# Mutating a nanobody against an aryl-sulfate sulfotransferase

The target, an aryl-sulfate sulfotransferase from Alphaproteobacteria (possibly just one domain): MTLRRHSLTLDGHRTSVAIEDEFWEEIRRIARERGCSVARLVAQVDEARTRDDPPPSLSSALRLFVLAEIKACAAR

The starting nanobody, numbered sequentially like the target: EVQLVESGGGLVQTGDSLRLSCAASGSDGSILWAAWFRQAPGKQRELVARVFLPSLTYYADFAKVRFTISRDTAKQTVYLQMSSLRPEDTAVYYCAVIIDLELYWGQGTQVTVSS

This is the structural model for those sequences.
Amino acid sequence: MTLRRHSLTLDGHRTSVAIEDEFWEEIRRIARERGCSVARLVAQVDEARTRDDPPPSLSSALRLFVLAEIKACAAR
Amino acid sequence: EVQLVESGGGLVQTGDSLRLSCAASGSDGSILWAAWFRQAPGKQRELVARVFLPSLTYYADFAKVRFTISRDTAKQTVYLQMSSLRPEDTAVYYCAVIIDLELYWGQGTQVTVSS
Repeated sequence: MTLRRHSLTLDGHRTSVAIEDEFWEEIRRIARERGCSVARLVAQVDEARTRDDPPPSLSSALRLFVLAEIKACAAR
Repeated sequence: EVQLVESGGGLVQTGDSLRLSCAASGSDGSILWAAWFRQAPGKQRELVARVFLPSLTYYADFAKVRFTISRDTAKQTVYLQMSSLRPEDTAVYYCAVIIDLELYWGQGTQVTVSS
């Protein structure tokens, strides 16, 4: 399990996300399934998290998103 | 223990609208993720719509135009607004939520759409 920094451009701004490779690989898979870029998916999670109170960090929201998607798939 | 109560199902005609509700009780935790699934007789359960946190939604292709998932955070309630209903939408509709990292299912509510 390796924590790594991933650089992305979100809405014209360069952003860095520190997340474990295992979570990042799941994010890539989900983006592919949804037919969108990783940057687009991350931007959507970023927007959704800012509406929560208190808002989680982007890294935390991404981990929770992956966890929720996996639990939903296991329930099938 | 968390309990989900679904309501709003019933018998309607082609072209009608229904709003399904799913109210969660028995926990102070926030709904992290919620979804509606449906299962028609003889078919596998299929996703209709899901939402992560307040606003990140995803819809199955058949639902994309006609159905809307939403949440009322204050009431711990998830909704499915269904419009332009067709006979092929006839199914038992199930709510699912993640609270405190645990997945919970409702008992299902029947929706029947007649010609």

All structures and binding outcomes here are computer predictions, not measurements.

## Serine 55 to glycine, isoleucine 98 to valine

In the starting design, our first reference, Ser55 of CDR2 grazes the target's Ala48 and Arg51, while Ile98 of CDR3 rests on its Ala68 and Lys71. The mutant's predicted grip loosens. The model cannot place it reliably; a floppier loop or a shorter hydrophobic side chain could be responsible.

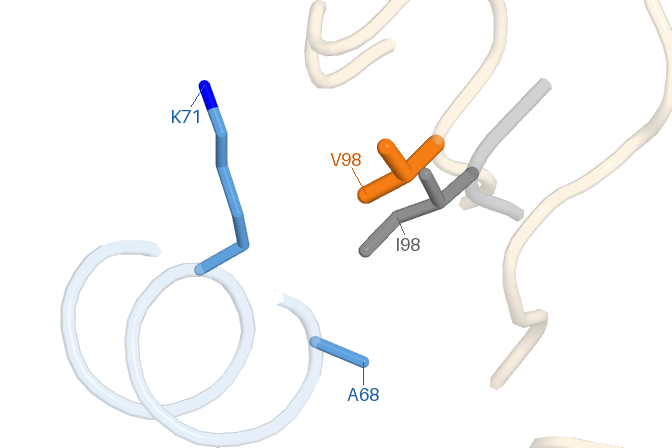
Isoleucine 98 to valine beside target Ala68 and Lys71, with the old side chain gray, the new one orange and the target blue. Here and below, any dashes link polar atoms that lie close in one sampled model; some don't hold up in repeat predictions, and the text doesn't count them.

## Phenylalanine 52 to leucine, serine 55 to aspartate

Phe52 of CDR2 lies against the target's Leu64, Phe65 and Ala68, and Ser55 is at the margin of the contact. Modelled binding drops below the reference, with no dependable pose. Leucine may cover that hydrophobic patch less fully, but the aspartate could also contribute.

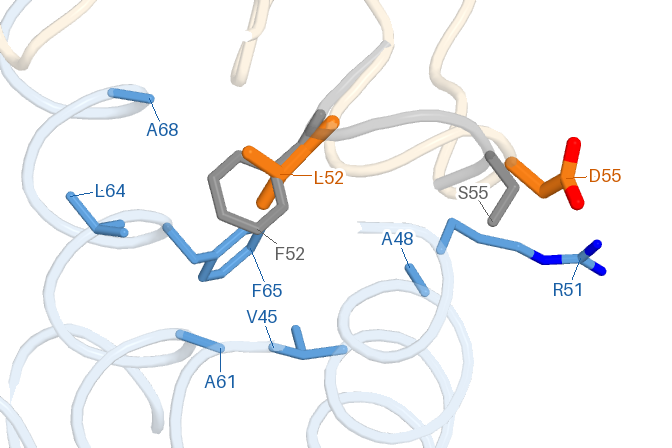
Phenylalanine 52 to leucine and serine 55 to aspartate, with target Ala48, Arg51, Leu64, Phe65 and Ala68.

## Leucine 53 to phenylalanine

Leu53 of CDR2 leans on the target's Ala48 and Arg49. The mutation weakens predicted binding and leaves the docking uncertain. Both side chains are hydrophobic, so I suspect the ring's shape fits poorly.

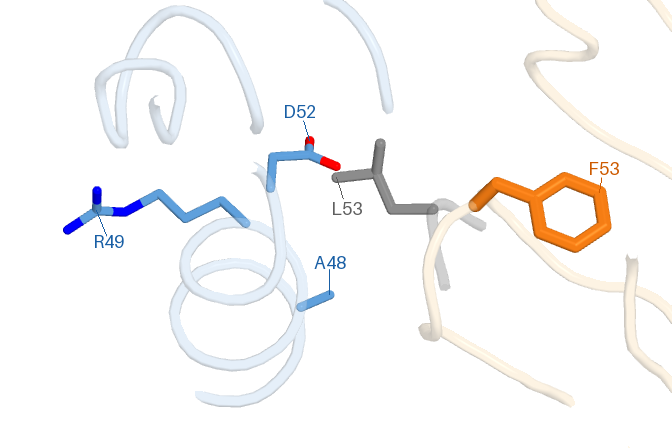
Leucine 53 to phenylalanine near target Ala48, Arg49 and Asp52.

## Serine 55 to threonine, tyrosine 58 to histidine

Ser55 brushes the target's Ala48 and Arg51, and Tyr58, also in CDR2, meets its Arg34. With this pair, predicted binding gets far better, and the mutant becomes the reference.

Both new residues keep the old partners, while Ile98 loses target Lys71, and Leu103 and Trp105 lose target Ala75. Those changes don't explain the gain. Threonine's branching might steady the loop, but neither mutation can be credited alone.

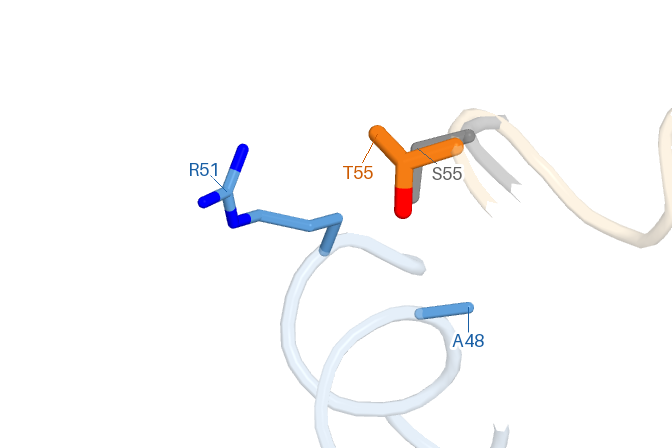
Serine 55 to threonine beside target Ala48 and Arg51.

## Threonine 55 to tyrosine, leucine 101 to phenylalanine

Thr55 only skims the target's Ala48 and Arg51. Leu101 of CDR3 touches target Leu67 and makes a backbone hydrogen bond to target Lys71. The computed grip loosens sharply.

Tyr55 settles against Arg51, and Phe101 keeps the hydrogen bond but loses Leu67. Ile98 and Leu103 regain their target contacts, yet that doesn't compensate. Either ring may be too bulky for its site.

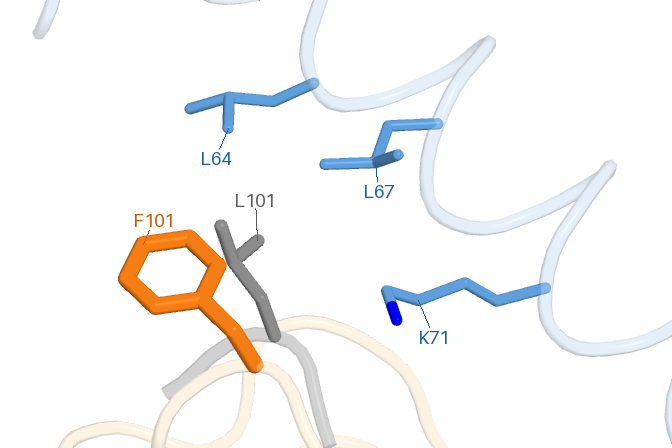
Leucine 101 to phenylalanine with target Leu64, Leu67 and Lys71.

## Leucine 53 to methionine, isoleucine 98 to phenylalanine

In the reference, Leu53 covers the target's Ala48 and Arg49, and Ile98 its Ala68. Per the model, binding falls steeply.

Met53 retains only Arg49, and Phe98 trades Ala68 for Lys71. The nanobody's Trp33 loses a hydrogen bond to target Glu69, and Leu101 loses both its contacts. Such scattered losses suggest that one or both mutations unseat the loops.

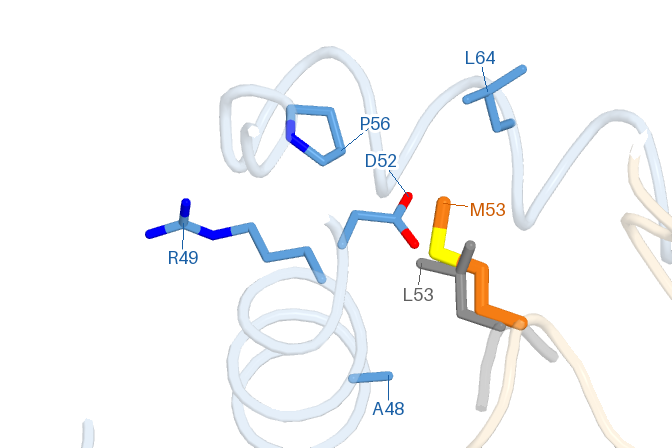
Leucine 53 to methionine near target Ala48, Arg49 and Asp52.

## Arginine 50 to lysine, leucine 101 to serine

Arg50 of CDR2 lies against target Glu69 in a salt bridge, close to the like-charged target Arg34. Leu101 contacts the target's Leu67 and Lys71. These mutations leave predicted binding about unchanged, and the reference stands.

Lys50 preserves the salt bridge and Ser101 the backbone hydrogen bond, which needs no particular side chain. The Leu67 contact and Trp33's hydrogen bond go, while Ile98 and Leu103 recover theirs with target Lys71 and Ala75. The essentials probably survive, though opposing effects could be cancelling.

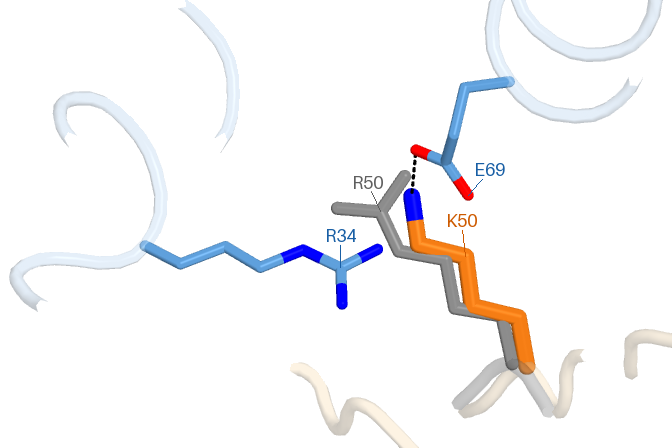
Arginine 50 to lysine with target Arg34 and Glu69.

## Aspartate 28 to threonine

Asp28 of CDR1 has no lasting contact with the target. Here predicted binding stays about where it was, and the mutation is not kept. Thr28 finds no partner either, which is presumably why removing the charge matters little.

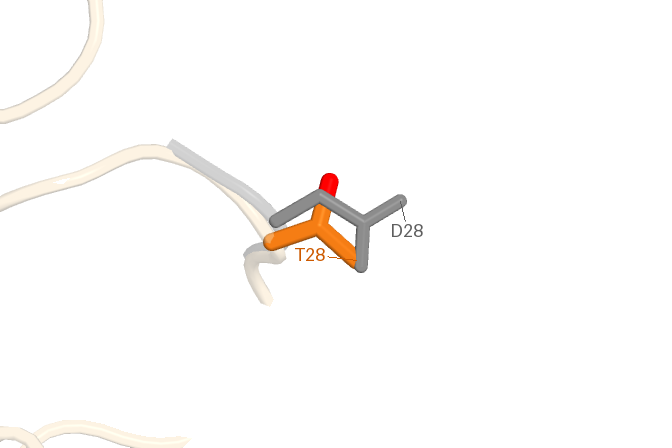
Aspartate 28 to threonine, with no target residue near enough to draw.

## Phenylalanine 52 to tryptophan

Phe52 sits on the target's Leu64, Phe65 and Ala68. The predicted grip becomes much looser, and no trustworthy pose emerges. Tryptophan is still aromatic, so its larger double ring probably overfills the site.

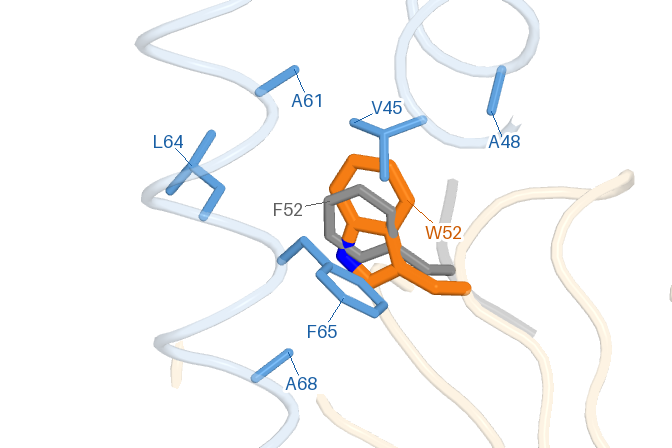
Phenylalanine 52 to tryptophan among target Leu64, Phe65 and Ala68.

## Leucine 56 to lysine

Leu56 of CDR2 nestles against the target's Gln44 and Val45. Modelled binding moves far below the reference, and the nanobody's position becomes uncertain. Lysine likely spoils a snug nonpolar contact, and brings positive charge into the neighborhood of target Arg34.

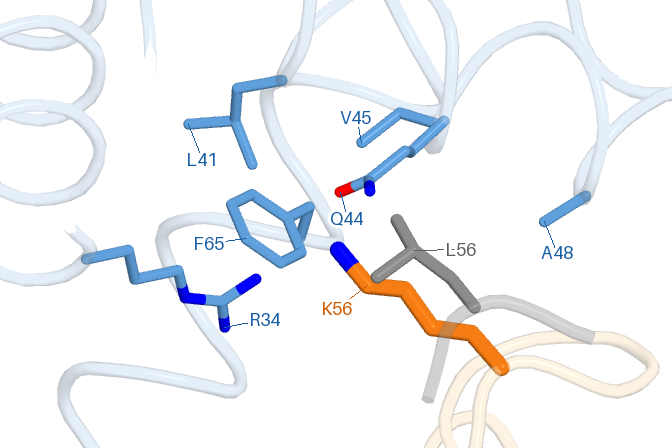
Leucine 56 to lysine near target Arg34, Gln44, Val45 and Phe65.

## Arginine 50 to aspartate, isoleucine 98 to glutamate

Arg50 pairs with the target's Glu69, and Ile98 touches its Ala68. Together the mutations greatly weaken predicted binding.

Asp50 now faces Glu69 with a like charge. Glu98 leaves Ala68 and gains a salt bridge to target Lys71, but Trp33's hydrogen bond and Leu101's contact with target Leu67 disappear. Repulsion at position 50 is a plausible cause, though the glutamate may share the blame.

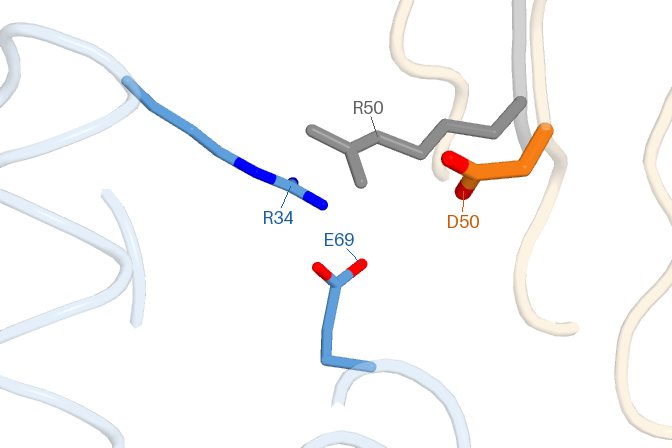
Arginine 50 to aspartate with target Arg34 and Glu69.

## Leucine 32 to histidine

Leu32 of CDR1 meets the target's Leu64. With histidine there, predicted binding gets worse. His32 still reaches Leu64, and Ile98 and Trp105 even regain target Lys71 and Ala75. The likely cost is setting a polar ring against a hydrophobic side chain.

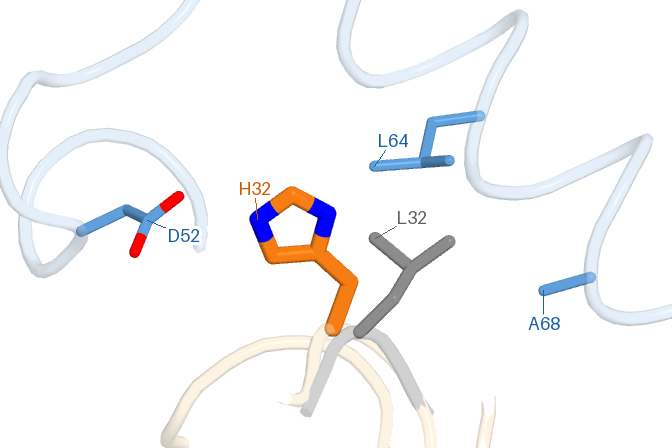
Leucine 32 to histidine near target Asp52, Leu64 and Ala68.

## Phenylalanine 52 to glutamine

Phe52 covers the nonpolar patch of target Leu64, Phe65 and Ala68. The modelled grip slackens greatly, without a reliable pose. A polar amide probably cannot replace the ring's flat hydrophobic face. Taken with leucine and tryptophan, this suggests that both size and chemistry matter here.

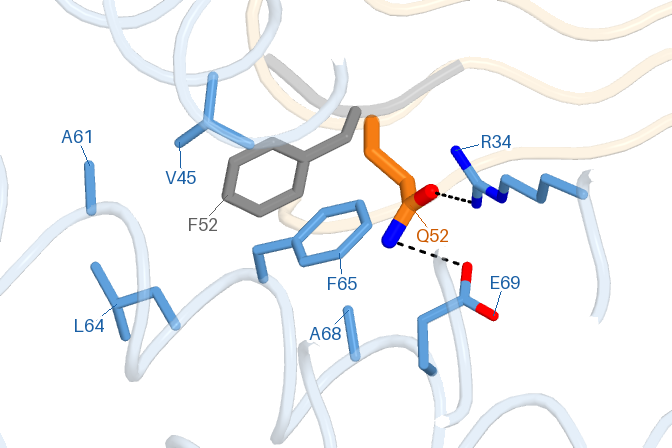
Phenylalanine 52 to glutamine with target Leu64, Phe65 and Ala68.

## Tryptophan 33 to arginine

Trp33 of CDR1 lies across the target's Ala68 and Ala72 and hydrogen-bonds to its Glu69. Per the model, binding drops a long way, and the complex is no longer well defined. Arginine could in principle pair with Glu69, so the missing ring over the two alanines is the likelier problem.

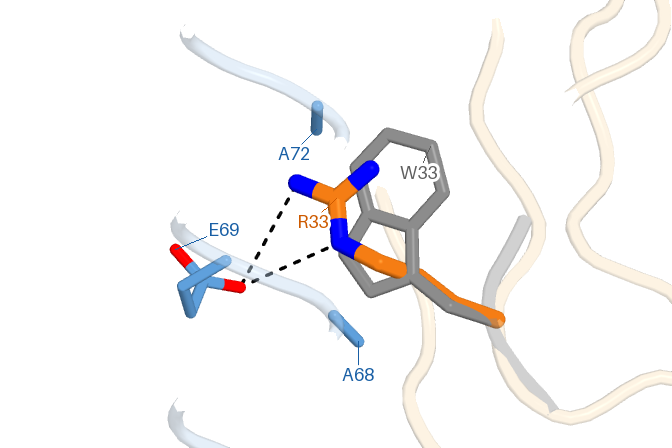
Tryptophan 33 to arginine beside target Ala68, Glu69 and Ala72.

## Leucine 32 to threonine, tryptophan 33 to lysine

These CDR1 neighbors together contact the target's Leu64, Ala68, Glu69 and Ala72. Replacing both severely weakens predicted binding, and the model finds no convincing placement. The effects can't be separated, but both mutations strip away hydrophobic surface, echoing the single mutants at these positions.

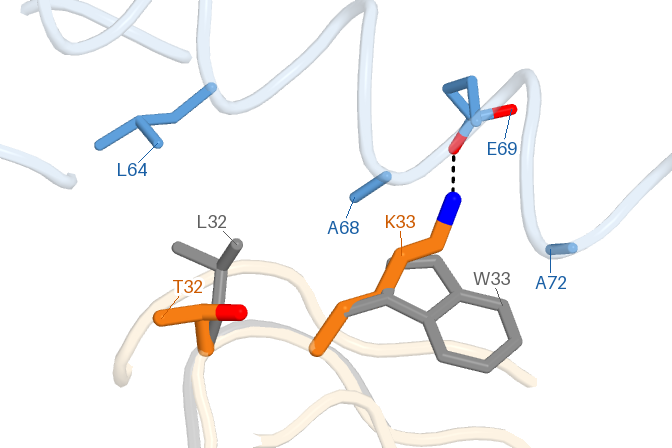
Leucine 32 to threonine and tryptophan 33 to lysine, with target Leu64, Ala68, Glu69 and Ala72.

## Leucine 56 to proline

Leu56 rests on the target's Gln44 and Val45. With proline, computed binding gets far worse and the pose is unresolved. Like lysine, proline probably fails to reproduce leucine's fit, and it may also distort the CDR2 backbone.

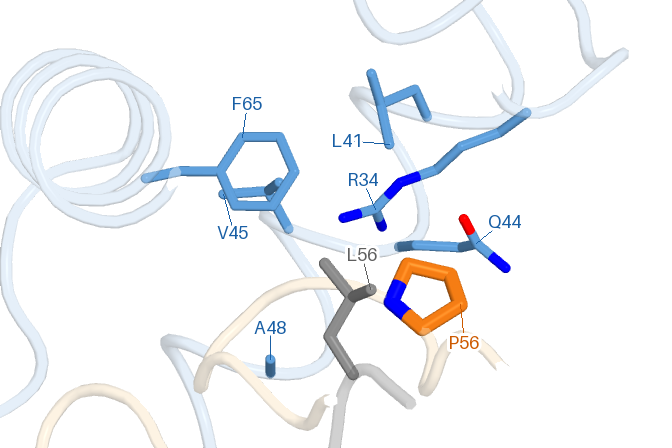
Leucine 56 to proline laid onto the reference's pose, near target Gln44, Val45 and Phe65.

## Proline 54 to glutamate

Pro54 of CDR2 sits against the target's Arg51. The predicted grip tightens, and this mutant becomes the reference.

Glu54 only grazes Arg51, while Leu103 regains target Ala75. No salt bridge appears at position 54, so the contacts explain little. Longer-range attraction to the target's arginines, or a more relaxed loop, might help.

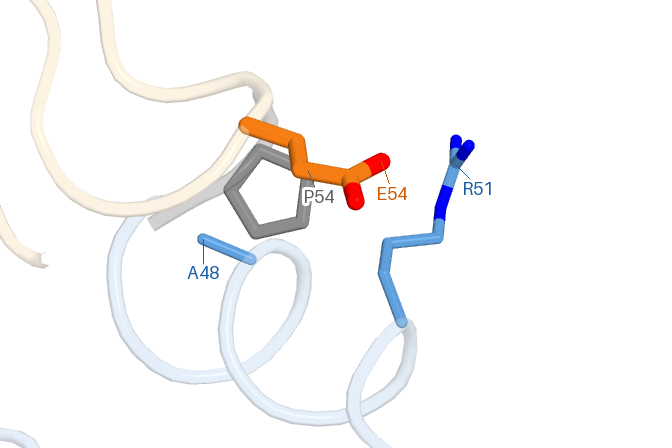
Proline 54 to glutamate beside target Ala48 and Arg51.

## The final design

The best design carries proline 54 to glutamate, serine 55 to threonine and tyrosine 58 to histidine: EVQLVESGGGLVQTGDSLRLSCAASGSDGSILWAAWFRQAPGKQRELVARVFLETLTHYADFAKVRFTISRDTAKQTVYLQMSSLRPEDTAVYYCAVIIDLELYWGQGTQVTVSS

It is predicted to bind far better than the start, with a confidently modelled interface in which Thr55 now rests against target Arg51.

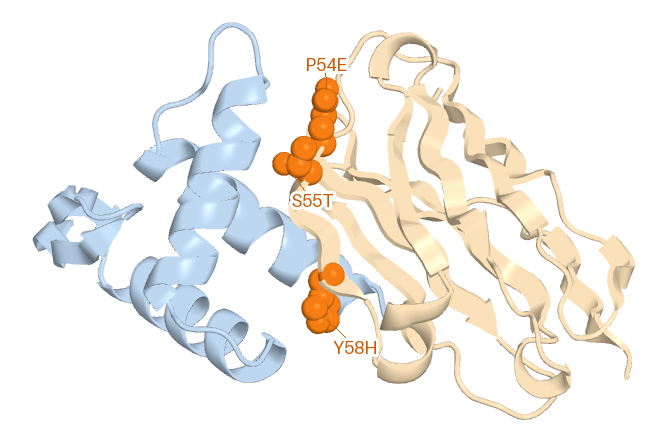
The final complex, with the target pale blue, the nanobody pale orange and the mutated side chains as orange spheres.

## What this target wants

The predictions favor well-fitted hydrophobic side chains against the target's helices: phenylalanine at nanobody position 52 on Leu64 and Phe65, tryptophan at 33 over Ala68 and Ala72, and leucines at 32, 53 and 56, against Leu64, Ala48 and Val45 respectively. Isoleucine at 98 also looks worth keeping, though it was only changed alongside other residues.

Around that core, they favor a positive charge at 50 for target Glu69, glutamate at 54 near target Arg51, and threonine at 55 together with histidine at 58. Position 101 appears to accept a small side chain while keeping its backbone bond to target Lys71, and position 28 seems to matter little.

They disfavor polar or charged replacements in the hydrophobic core, larger rings at 52 and 53, proline at 56, and probably an acid facing Glu69. Extra contacts around the target's Lys71 and Ala75 are no guide on their own, since they also turn up in mutants predicted to bind worse.